# Antibody Fv design against UPF0125 protein FV185_05700

The target was UPF0125 protein FV185_05700 from an unclassified Ferrovum, possibly a single domain of it.

Target sequence (residues written without a prefix): MICIVGEYVDIKVVYALRDQQWLTSLSVPELTTLEDAIQLSHILDHVPQHEKAQLVFGINGKVRPHHTKLNQGDRVEIYRPRLVNPKEQRRQRA

Starting Fv (heavy chain H: and light chain L:, each numbered sequentially): VH: DVQLQESGPGLVKPSQSLSLTCTVTGYSITSRGAWNWIRQFPGNELEWMGYINYDGRTSYNPSLKSRISITRDTSKNQFFLQLNPVTTEDTATYYCARMDSSTGGLAYWGQGTLVTVSA VL: DIKMTQSPSLMSASPGEKVTMTCSASSSVQFVYWYQQKPRSSPKPWIYLTSRLASGVPARFSGSGSGTSYSLTISSMEAEDAATYYCQQGINNLLTFGAGTKLEIK

Co-folded model of the target and the binder:
């Protein structure tokens, strides 16, 4: 736990893929937005910018706009939209 | 616009108390934000001294904690610095500044007031 | 206490040159702030949260870094950029400033 000077909220940022996930905890100024918190977490630093544009962000299990302000204890979630594999899609429809 | 202005004596004797006032206009000190004192020594080094929060809670630099007090008068929209006792090493330009809640940065600074501690 | 070390302490650049100055923390911090100060003036917020430019700061400025290593970059030096720049961090309930980098125009 890191205490920062001023008013802050403690959050978690999760990026989960099929077979691995990353979780980081950080303290951010109160009124920090969803997108700013993800950038401050560095959880996506290795991801190319064009792939970042495909990602969907949420808070506590719900998709949220990027400029949503965070609250104490929020779990910020990063989702990769599921890419539909034509062969897998046929099996699922069966 | 938010404006901050420091005031107080420019000369203080060693072993006595330094008292400064920051007068804030254009924004209530009871609204969100933290109200800070920062000083700049000869040679330009900056030192954060502490703040009083919008709700009246204080936080101090541990190096000053035995000597510092930050208080406020919400009816006059002012906050104050007391540093006691002082030595010549406390000679500096003293700034008050507002820390913004959305960035955590010191967004607005006063013009500064020089305080010389000399026998 | 986290010590912030700025390098170089003094530098010069000609108009149009790229400028990079650094700020190193003695242990990991989450983000830094940068302030610009000109003679007889108070510091001005310049960069928030490592990379977010303060209002009115020209786009030629940028900030980057993580952990213990941070930098401020000017893509093309202008005369008005001559100033002293301070970095600052705020974890562990303490704001700590670097000693500053004085940037002069050639």
């Amino acid at each position: 736990m890191i205490c920062i000077v001023g008013e802050y909220v403690d959050i978690k940022v999760v990026y989960a893929l099929r077979d691995q996930q990353w979780l980081t905890s950080l303290s951010v100024p109160e009124l920090t937005t969803l997108e700013d918190a993800i950038q401050l977490s560095h959880i996506l630093d290795h991801v190319p910018q064009h792939e970042k544009a495909q990602l969907v962000f949420g808070i506590n299990g719900k998709v949220r706009p990027h400029h949503t302000k965070l609250n104490q204890g929020d779990r910020v979630e990063i989702y990769r939209p599921r890419l539909v594999n034509p062969k897998e899609q046929r099996r699922q429809r069966a | 616009d938010v404006q901050l202005q420091e005031s107080g004596p420019g000369l203080v004797k060693p072993s006595q108390s330094l008292s400064l006032t920051c007068t804030v206009t254009g924004y209530s000190i009871t609204s969100r934000g933290a109200w800070n004192w920062i000083r700049q020594f000869p040679g330009n080094e900056l030192e954060w001294m502490g703040y009083i929060n919008y709700d009246g809670r204080t936080s101090y630099n541990p190096s000053l904690k035995s000597r510092i007090s930050i208080t406020r008068d919400t009816s006059k929209n002012q906050f104050f610095l007391q540093l006691n006792p002082v030595t010549t090493e406390d000679t500096a330009t003293y700034y008050c500044a507002r820390m913004d809640s959305s960035t955590g940065g010191l967004a607005y600074w006063g013009q500064g007031t020089l305080v010389t501690v000399s026998a | 206490d986290i010590k912030m070390t700025q390098s170089p302490s003094l530098m010069s650049a000609s108009p149009g040159e790229k400028v990079t100055m650094t700020c190193s923390a003695s242990s990991s911090v989450q983000f830094v702030y940068w302030y610009q100060q000109k003679p007889r003036s108070s510091p001005k917020p310049w960069i928030y949260l490592t990379s977010r430019l303060a209002s009115g700061v020209p786009a030629r400025f940028s900030g980057s870094g993580s952990g213990t290593s941070y930098s401020l970059t000017i893509s093309s030096m202008e005369a008005e950029d001559a100033a002293t720049y301070y970095c600052q961090q705020g974890i562990n309930n303490l704001l700590t400033f670097g000693a500053g980098t004085k940037l002069e125009i050639k």

All structures and changes in binding described here were computed, and none was measured.

## Round 1. L:L95Y

Replacing L:L95 in CDR-L3 with tyrosine made the design far less likely to bind, by the model. The leucine had rested against V5 in a target loop, and the mutant could not be placed reliably on the target. A long, polar-tipped ring probably did not fit the space beside the valine. The starting design remained the template, the best design so far on which each new mutation was made.

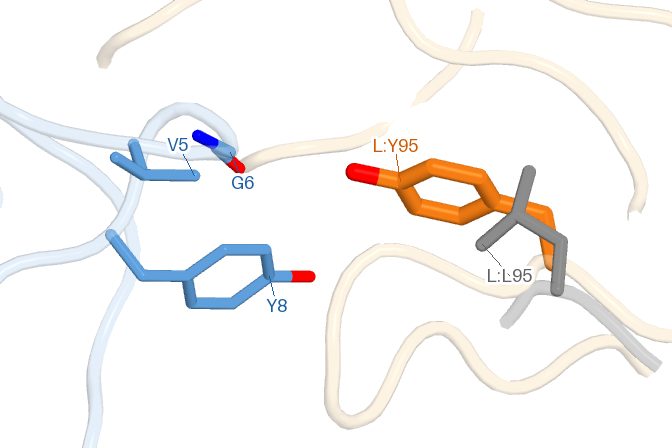
L:L95Y with target V5, G6 and Y8, showing the old side chain in gray, the new one in orange and target residues in blue. Each close-up shows one of several predicted models, with close polar atoms joined by dashes; only those that persist from model to model count as bonds in the text.

## Round 2. L:L49F

With L:L49F in CDR-L2, predicted affinity was much lower, and the mutation was dropped. L:L49 had bridged a hydrophobic patch formed by P29 on a target strand and L40 on a helix. The phenylalanine variant gave no trustworthy binding geometry. Both side chains are nonpolar, so size or shape was the likely problem.

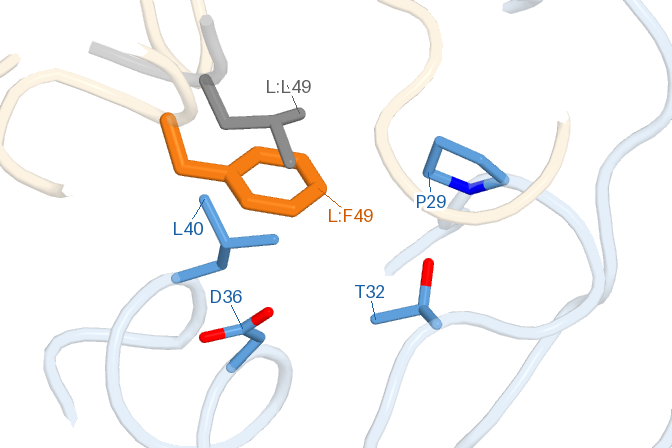
L:L49F with target P29, T32, D36 and L40.

## Round 3. L:F31M

The calculation was indifferent to L:F31M in CDR-L1, so the template was unchanged. The phenylalanine had lain against I4 and L40. Methionine kept L40 and exchanged I4 for P29, while L:L49 picked up a contact with D36. A flexible hydrophobic chain apparently covered this surface about as well as a ring.

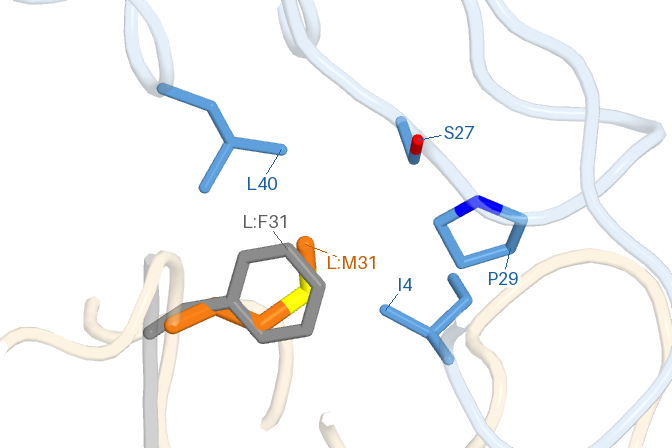
L:F31M with target I4, S27, P29 and L40.

## Round 4. H:Y54R

The modelled interface improved with H:Y54R in CDR-H2, and this design became the template. Tyrosine had only leaned on E7, whereas arginine formed a salt bridge with E30. Elsewhere, H:R32 gained contact with L31 and L:F31 with Y8, while H:R57 lost its salt bridge to E7 and H:S101 its packing against E30. An added positive charge near these glutamates plausibly outweighed the losses.

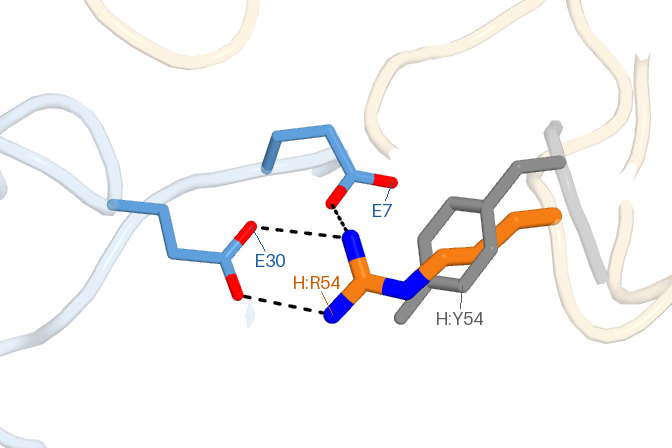
H:Y54R with target E7 and E30.

## Round 5. H:R32Y

Predicted affinity stayed about level after H:R32Y in CDR-H1, which was not carried forward. Arginine had paired with the charge of E30 and touched L31; tyrosine lay against both without the salt bridge. L:R52 gained a hydrogen bond to Q39, but the contacts of H:S102 with L31, L:F31 with Y8 and L:S66 with H42 disappeared. With H:R54 available to pair with E30, the charge at H:32 may have been dispensable.

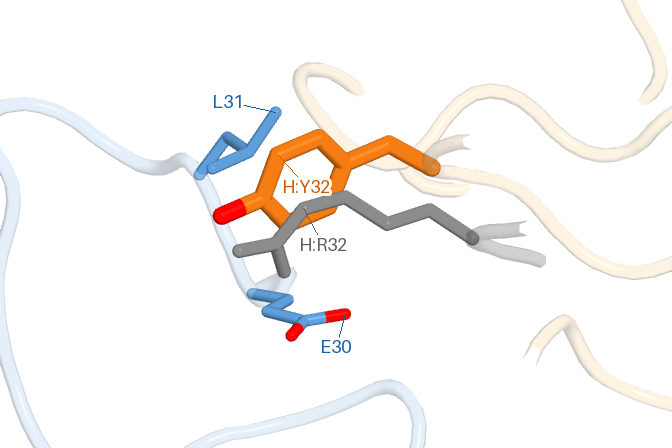
H:R32Y with target E30 and L31.

## Round 6. L:R52K

L:R52K in CDR-L2 was expected neither to help nor to hurt, and the template kept its arginine. That arginine had formed a salt bridge with D36 in the starting design but only grazed it in the current template. Lysine made the bridge with no evident benefit, suggesting that either positive side chain suited this acidic spot on the target helix.

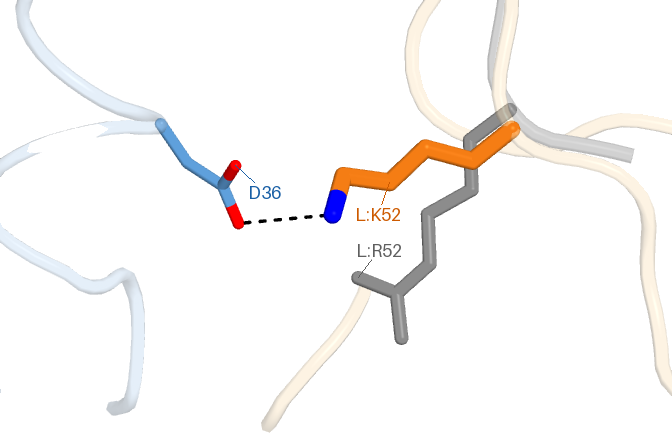
L:R52K with target D36.

## Round 7. H:G104Q

The calculation strongly disfavored H:G104Q in CDR-H3, and it was discarded. The glycine had sat at the edge of contact with Y8 and P29, and with glutamine no dependable complex emerged. There may have been no room for a side chain, or the loop may have needed a backbone conformation that glycine adopts more easily.

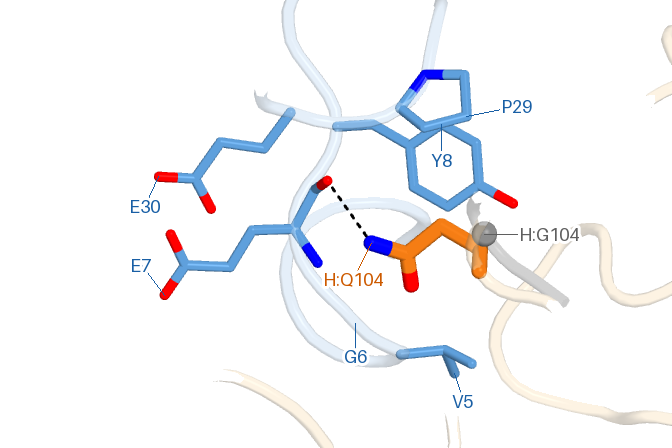
H:G104Q with target V5, G6, E7, Y8, P29 and E30.

## Round 8. H:S102A

H:S102A, also in CDR-H3, left the design about as likely to bind, by the model, and was not adopted. Serine and alanine both nestled against L31. The serine hydroxyl had made no hydrogen bond to the target, which may be why removing it mattered so little.

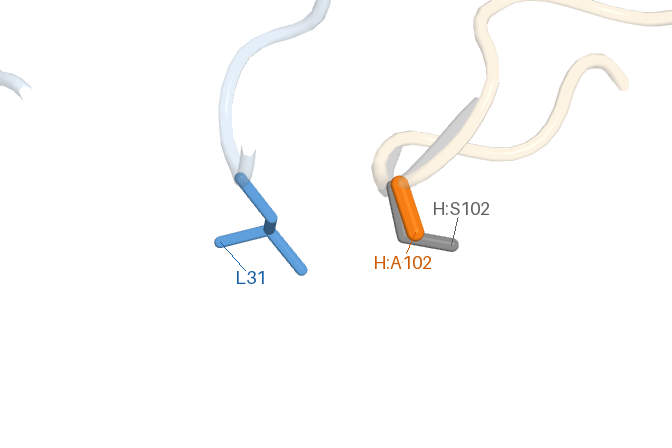
H:S102A with target L31.

## Round 9. L:L49Y

When L:L49 in CDR-L2 became tyrosine, the modelled interface deteriorated sharply, and the template stood. Tyrosine retained the leucine's contacts with P29 and L40, reached D36 and hydrogen-bonded to T32. However, H:S101 lost a backbone hydrogen bond with E30, and H:S102 came away from L31. The larger ring may have propped the target away from CDR-H3, costing more than the local additions were worth.

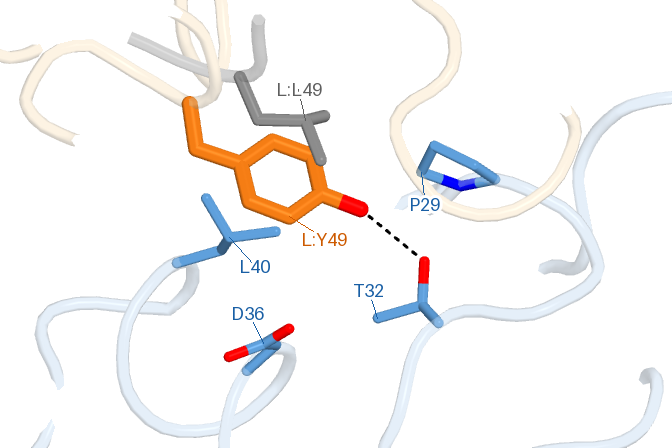
L:L49Y with target P29, T32, D36 and L40.

## Round 10. L:I91S

Predicted affinity was higher with L:I91S in CDR-L3, which joined H:Y54R in the new template. The isoleucine had touched I2 in the starting design but no longer held any consistent target contact. Serine only brushed I2, C3 and I4, and L:F31 lost its contact with Y8, so the contacts did not readily explain the gain. One possibility is that a smaller residue eased the backbone pairing of its neighbours, L:G90 with V5 and L:N92 and L:N93 with C3.

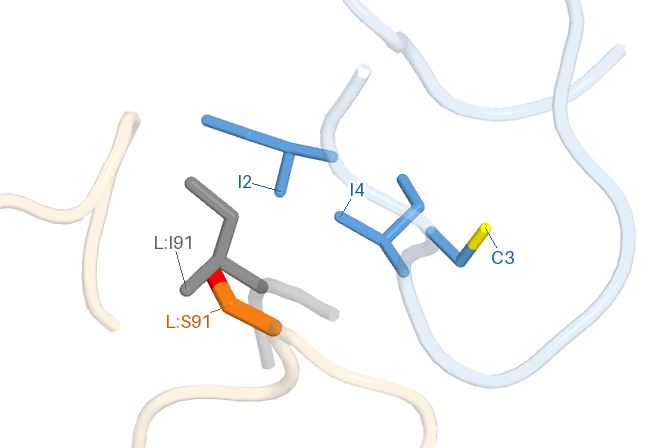
L:I91S with target I2, C3 and I4.

## Round 11. L:L49W

L:L49W in CDR-L2 was expected to hurt binding severely and was set aside. Tryptophan covered P29 and L40, as leucine had, and also D36, but the binding pose moved. H:A34 and H:Y51 gained contact with E7 and L:R52 hydrogen-bonded to Q39, while H:W48 lost V5 and H:Y51 lost both V5 and G6. Together with the phenylalanine and tyrosine results, this suggested that an aromatic ring here was too bulky for the rest of the interface to stay seated.

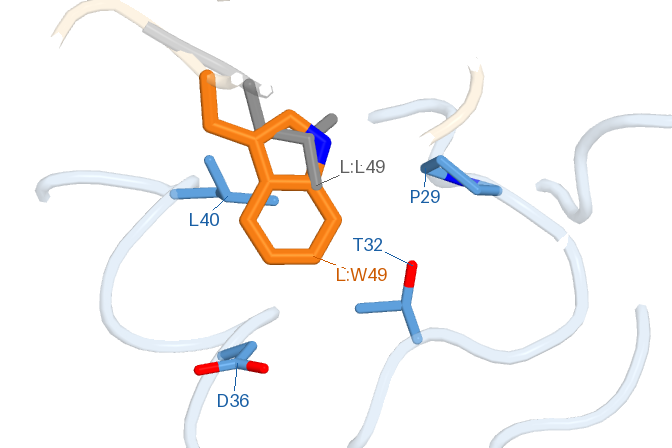
L:L49W with target P29, T32, D36 and L40.

## Round 12. L:L95A

Shortening L:L95 in CDR-L3 to alanine lowered predicted affinity, so leucine was retained. Alanine no longer held the contact with V5. The loss spread to the heavy chain, where H:W48 and H:M99 parted from V5 and H:Y51 from G6. With tyrosine apparently too large and alanine too small, leucine seemed to complete a snug hydrophobic pocket shared by the two chains.

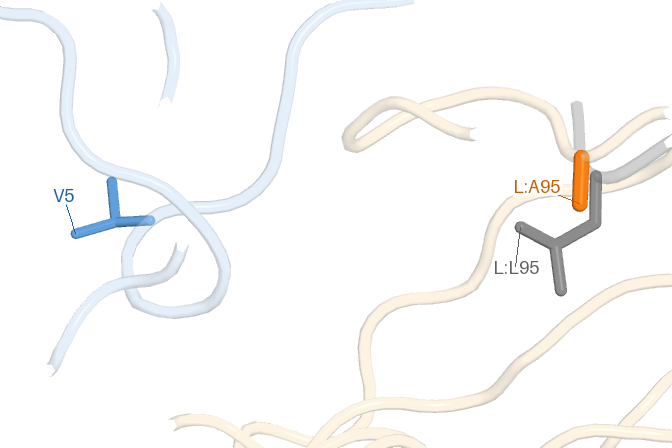
L:L95A with target V5.

## Round 13. L:S91V

L:S91V in CDR-L3 was disfavored by the calculation, and serine stayed in the template. Its light touch on I2, C3 and I4 gave way to no lasting contact for valine. H:W48, H:Y51 and H:M99 all lost V5, while H:A34 and H:M99 met E7 and L:F31 regained Y8. Valine and isoleucine are both hydrophobic and branched close to the backbone, and both fared worse than serine, hinting that such bulk disturbed the fit of this loop.

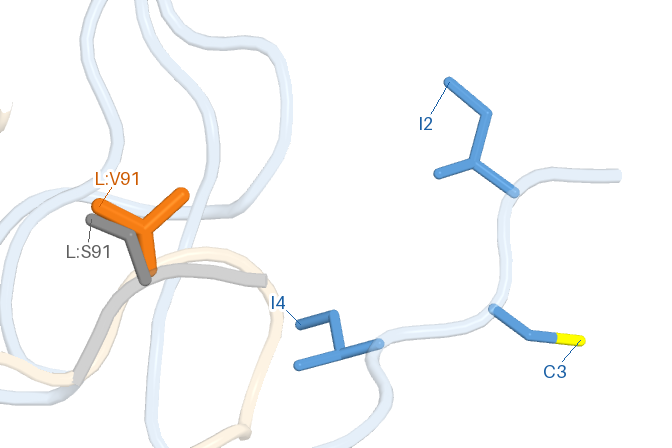
L:S91V with target I2, C3 and I4.

## Round 14. L:G90L

The design was less likely to bind, by the model, with L:G90L in CDR-L3, and the mutation was not kept. Glycine had made a backbone-to-backbone hydrogen bond with V5; leucine instead pressed against I4 and Y8. Y8 also gained hydrogen bonds with L:Y33 and the H:G104 backbone, but H:W48 lost V5, H:Y51 lost G6 and L:Q30 lost I2. The added side chain probably prevented the close approach that backbone pairing requires.

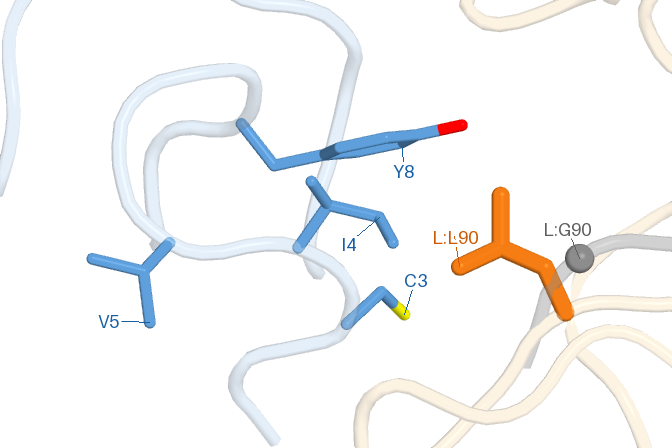
L:G90L with target C3, I4, V5 and Y8.

## Round 15. L:R52E

Reversing a charge in CDR-L2 with L:R52E gave a far lower predicted affinity, leaving the template as it was. In this template the arginine formed a salt bridge with D36, and the glutamate variant had no convincing placement on the target. Repulsion between the two carboxylates was the likely cause, consistent with the earlier tolerance of lysine.

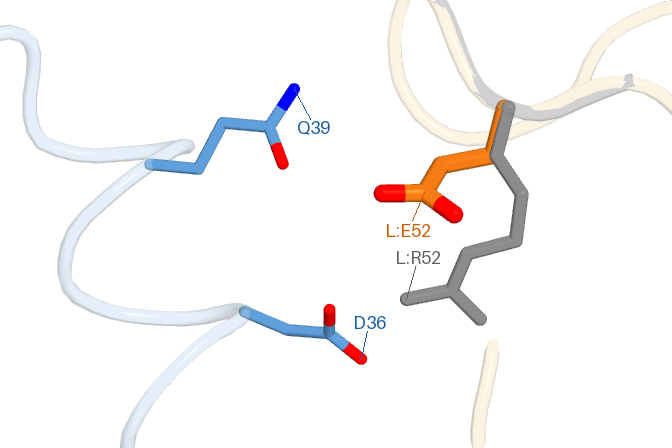
L:R52E laid onto the template's pose, with target D36 and Q39.

## Round 16. L:L94I

The modelled interface deteriorated with L:L94I in CDR-L3, which was not carried forward. Leucine had been in marginal contact with V5, and isoleucine had no persistent partner on the target. The pose changed, separating H:W48 from V5 and H:Y51 from V5 and G6. Since the two residues are isomers, the earlier branching of isoleucine may have altered the shape of the loop.

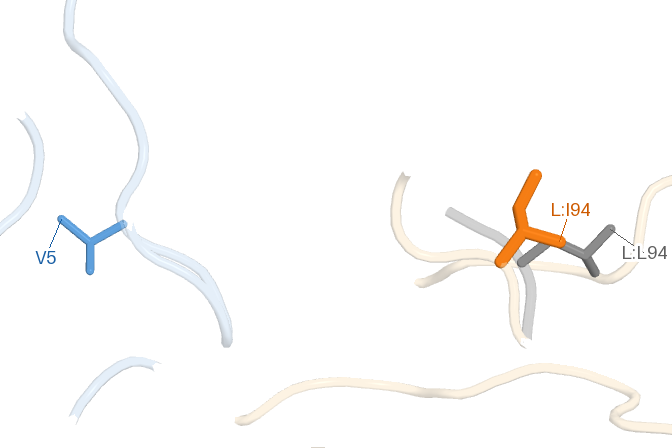
L:L94I with target V5.

## The final design

The best design was the template from round 10, carrying H:Y54R/L:I91S. The calculation favored it strongly over the start, although its predicted interface was only moderately confident. In the final model, H:R54 formed salt bridges with both E7 and E30.

Final Fv: VH: DVQLQESGPGLVKPSQSLSLTCTVTGYSITSRGAWNWIRQFPGNELEWMGYINRDGRTSYNPSLKSRISITRDTSKNQFFLQLNPVTTEDTATYYCARMDSSTGGLAYWGQGTLVTVSA VL: DIKMTQSPSLMSASPGEKVTMTCSASSSVQFVYWYQQKPRSSPKPWIYLTSRLASGVPARFSGSGSGTSYSLTISSMEAEDAATYYCQQGSNNLLTFGAGTKLEIK

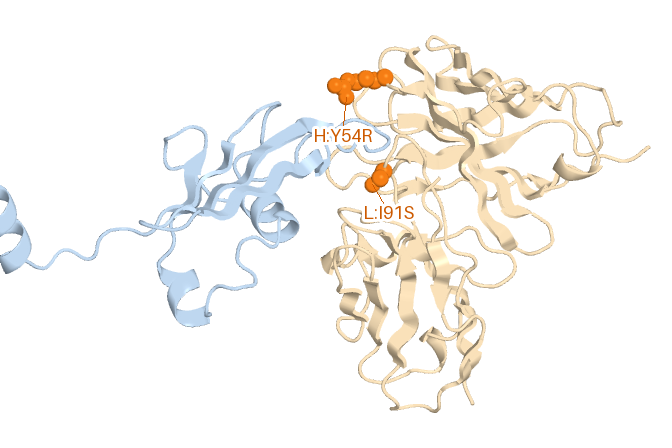
The final complex, with the target in pale blue, the binder in pale orange and side chains that differ from the start as orange spheres.

## What the target wanted from a binder

The predictions favored a close fit around the target's N-terminal loop. V5 was enclosed by H:W48, H:Y51, H:M99 and L:L95, with leucine preferred at L:95 over a larger or smaller residue. CDR-L3 paired its backbone with C3 and V5 through L:G90, L:N92 and L:N93, and did best with glycine at L:90, serine at L:91 and leucine at L:94. Mutations that loosened the hold on V5 were consistently disfavored, even when they added contacts elsewhere.

The hydrophobic patch at P29 and L40 was best served by leucine at L:49, while L:31 accepted phenylalanine or methionine. The acidic residues favored positive partners: arginine at H:54 for E7 and E30, and arginine or lysine at L:52 for D36. H:32 tolerated tyrosine in place of arginine, and serine or alanine sufficed at H:102 beside L31.

The changes to avoid, by these predictions, were aromatic rings at L:49, tyrosine or alanine at L:95, branched hydrophobic residues at L:90 and L:91, isoleucine at L:94, glutamine in place of H:G104, and a negative charge facing D36.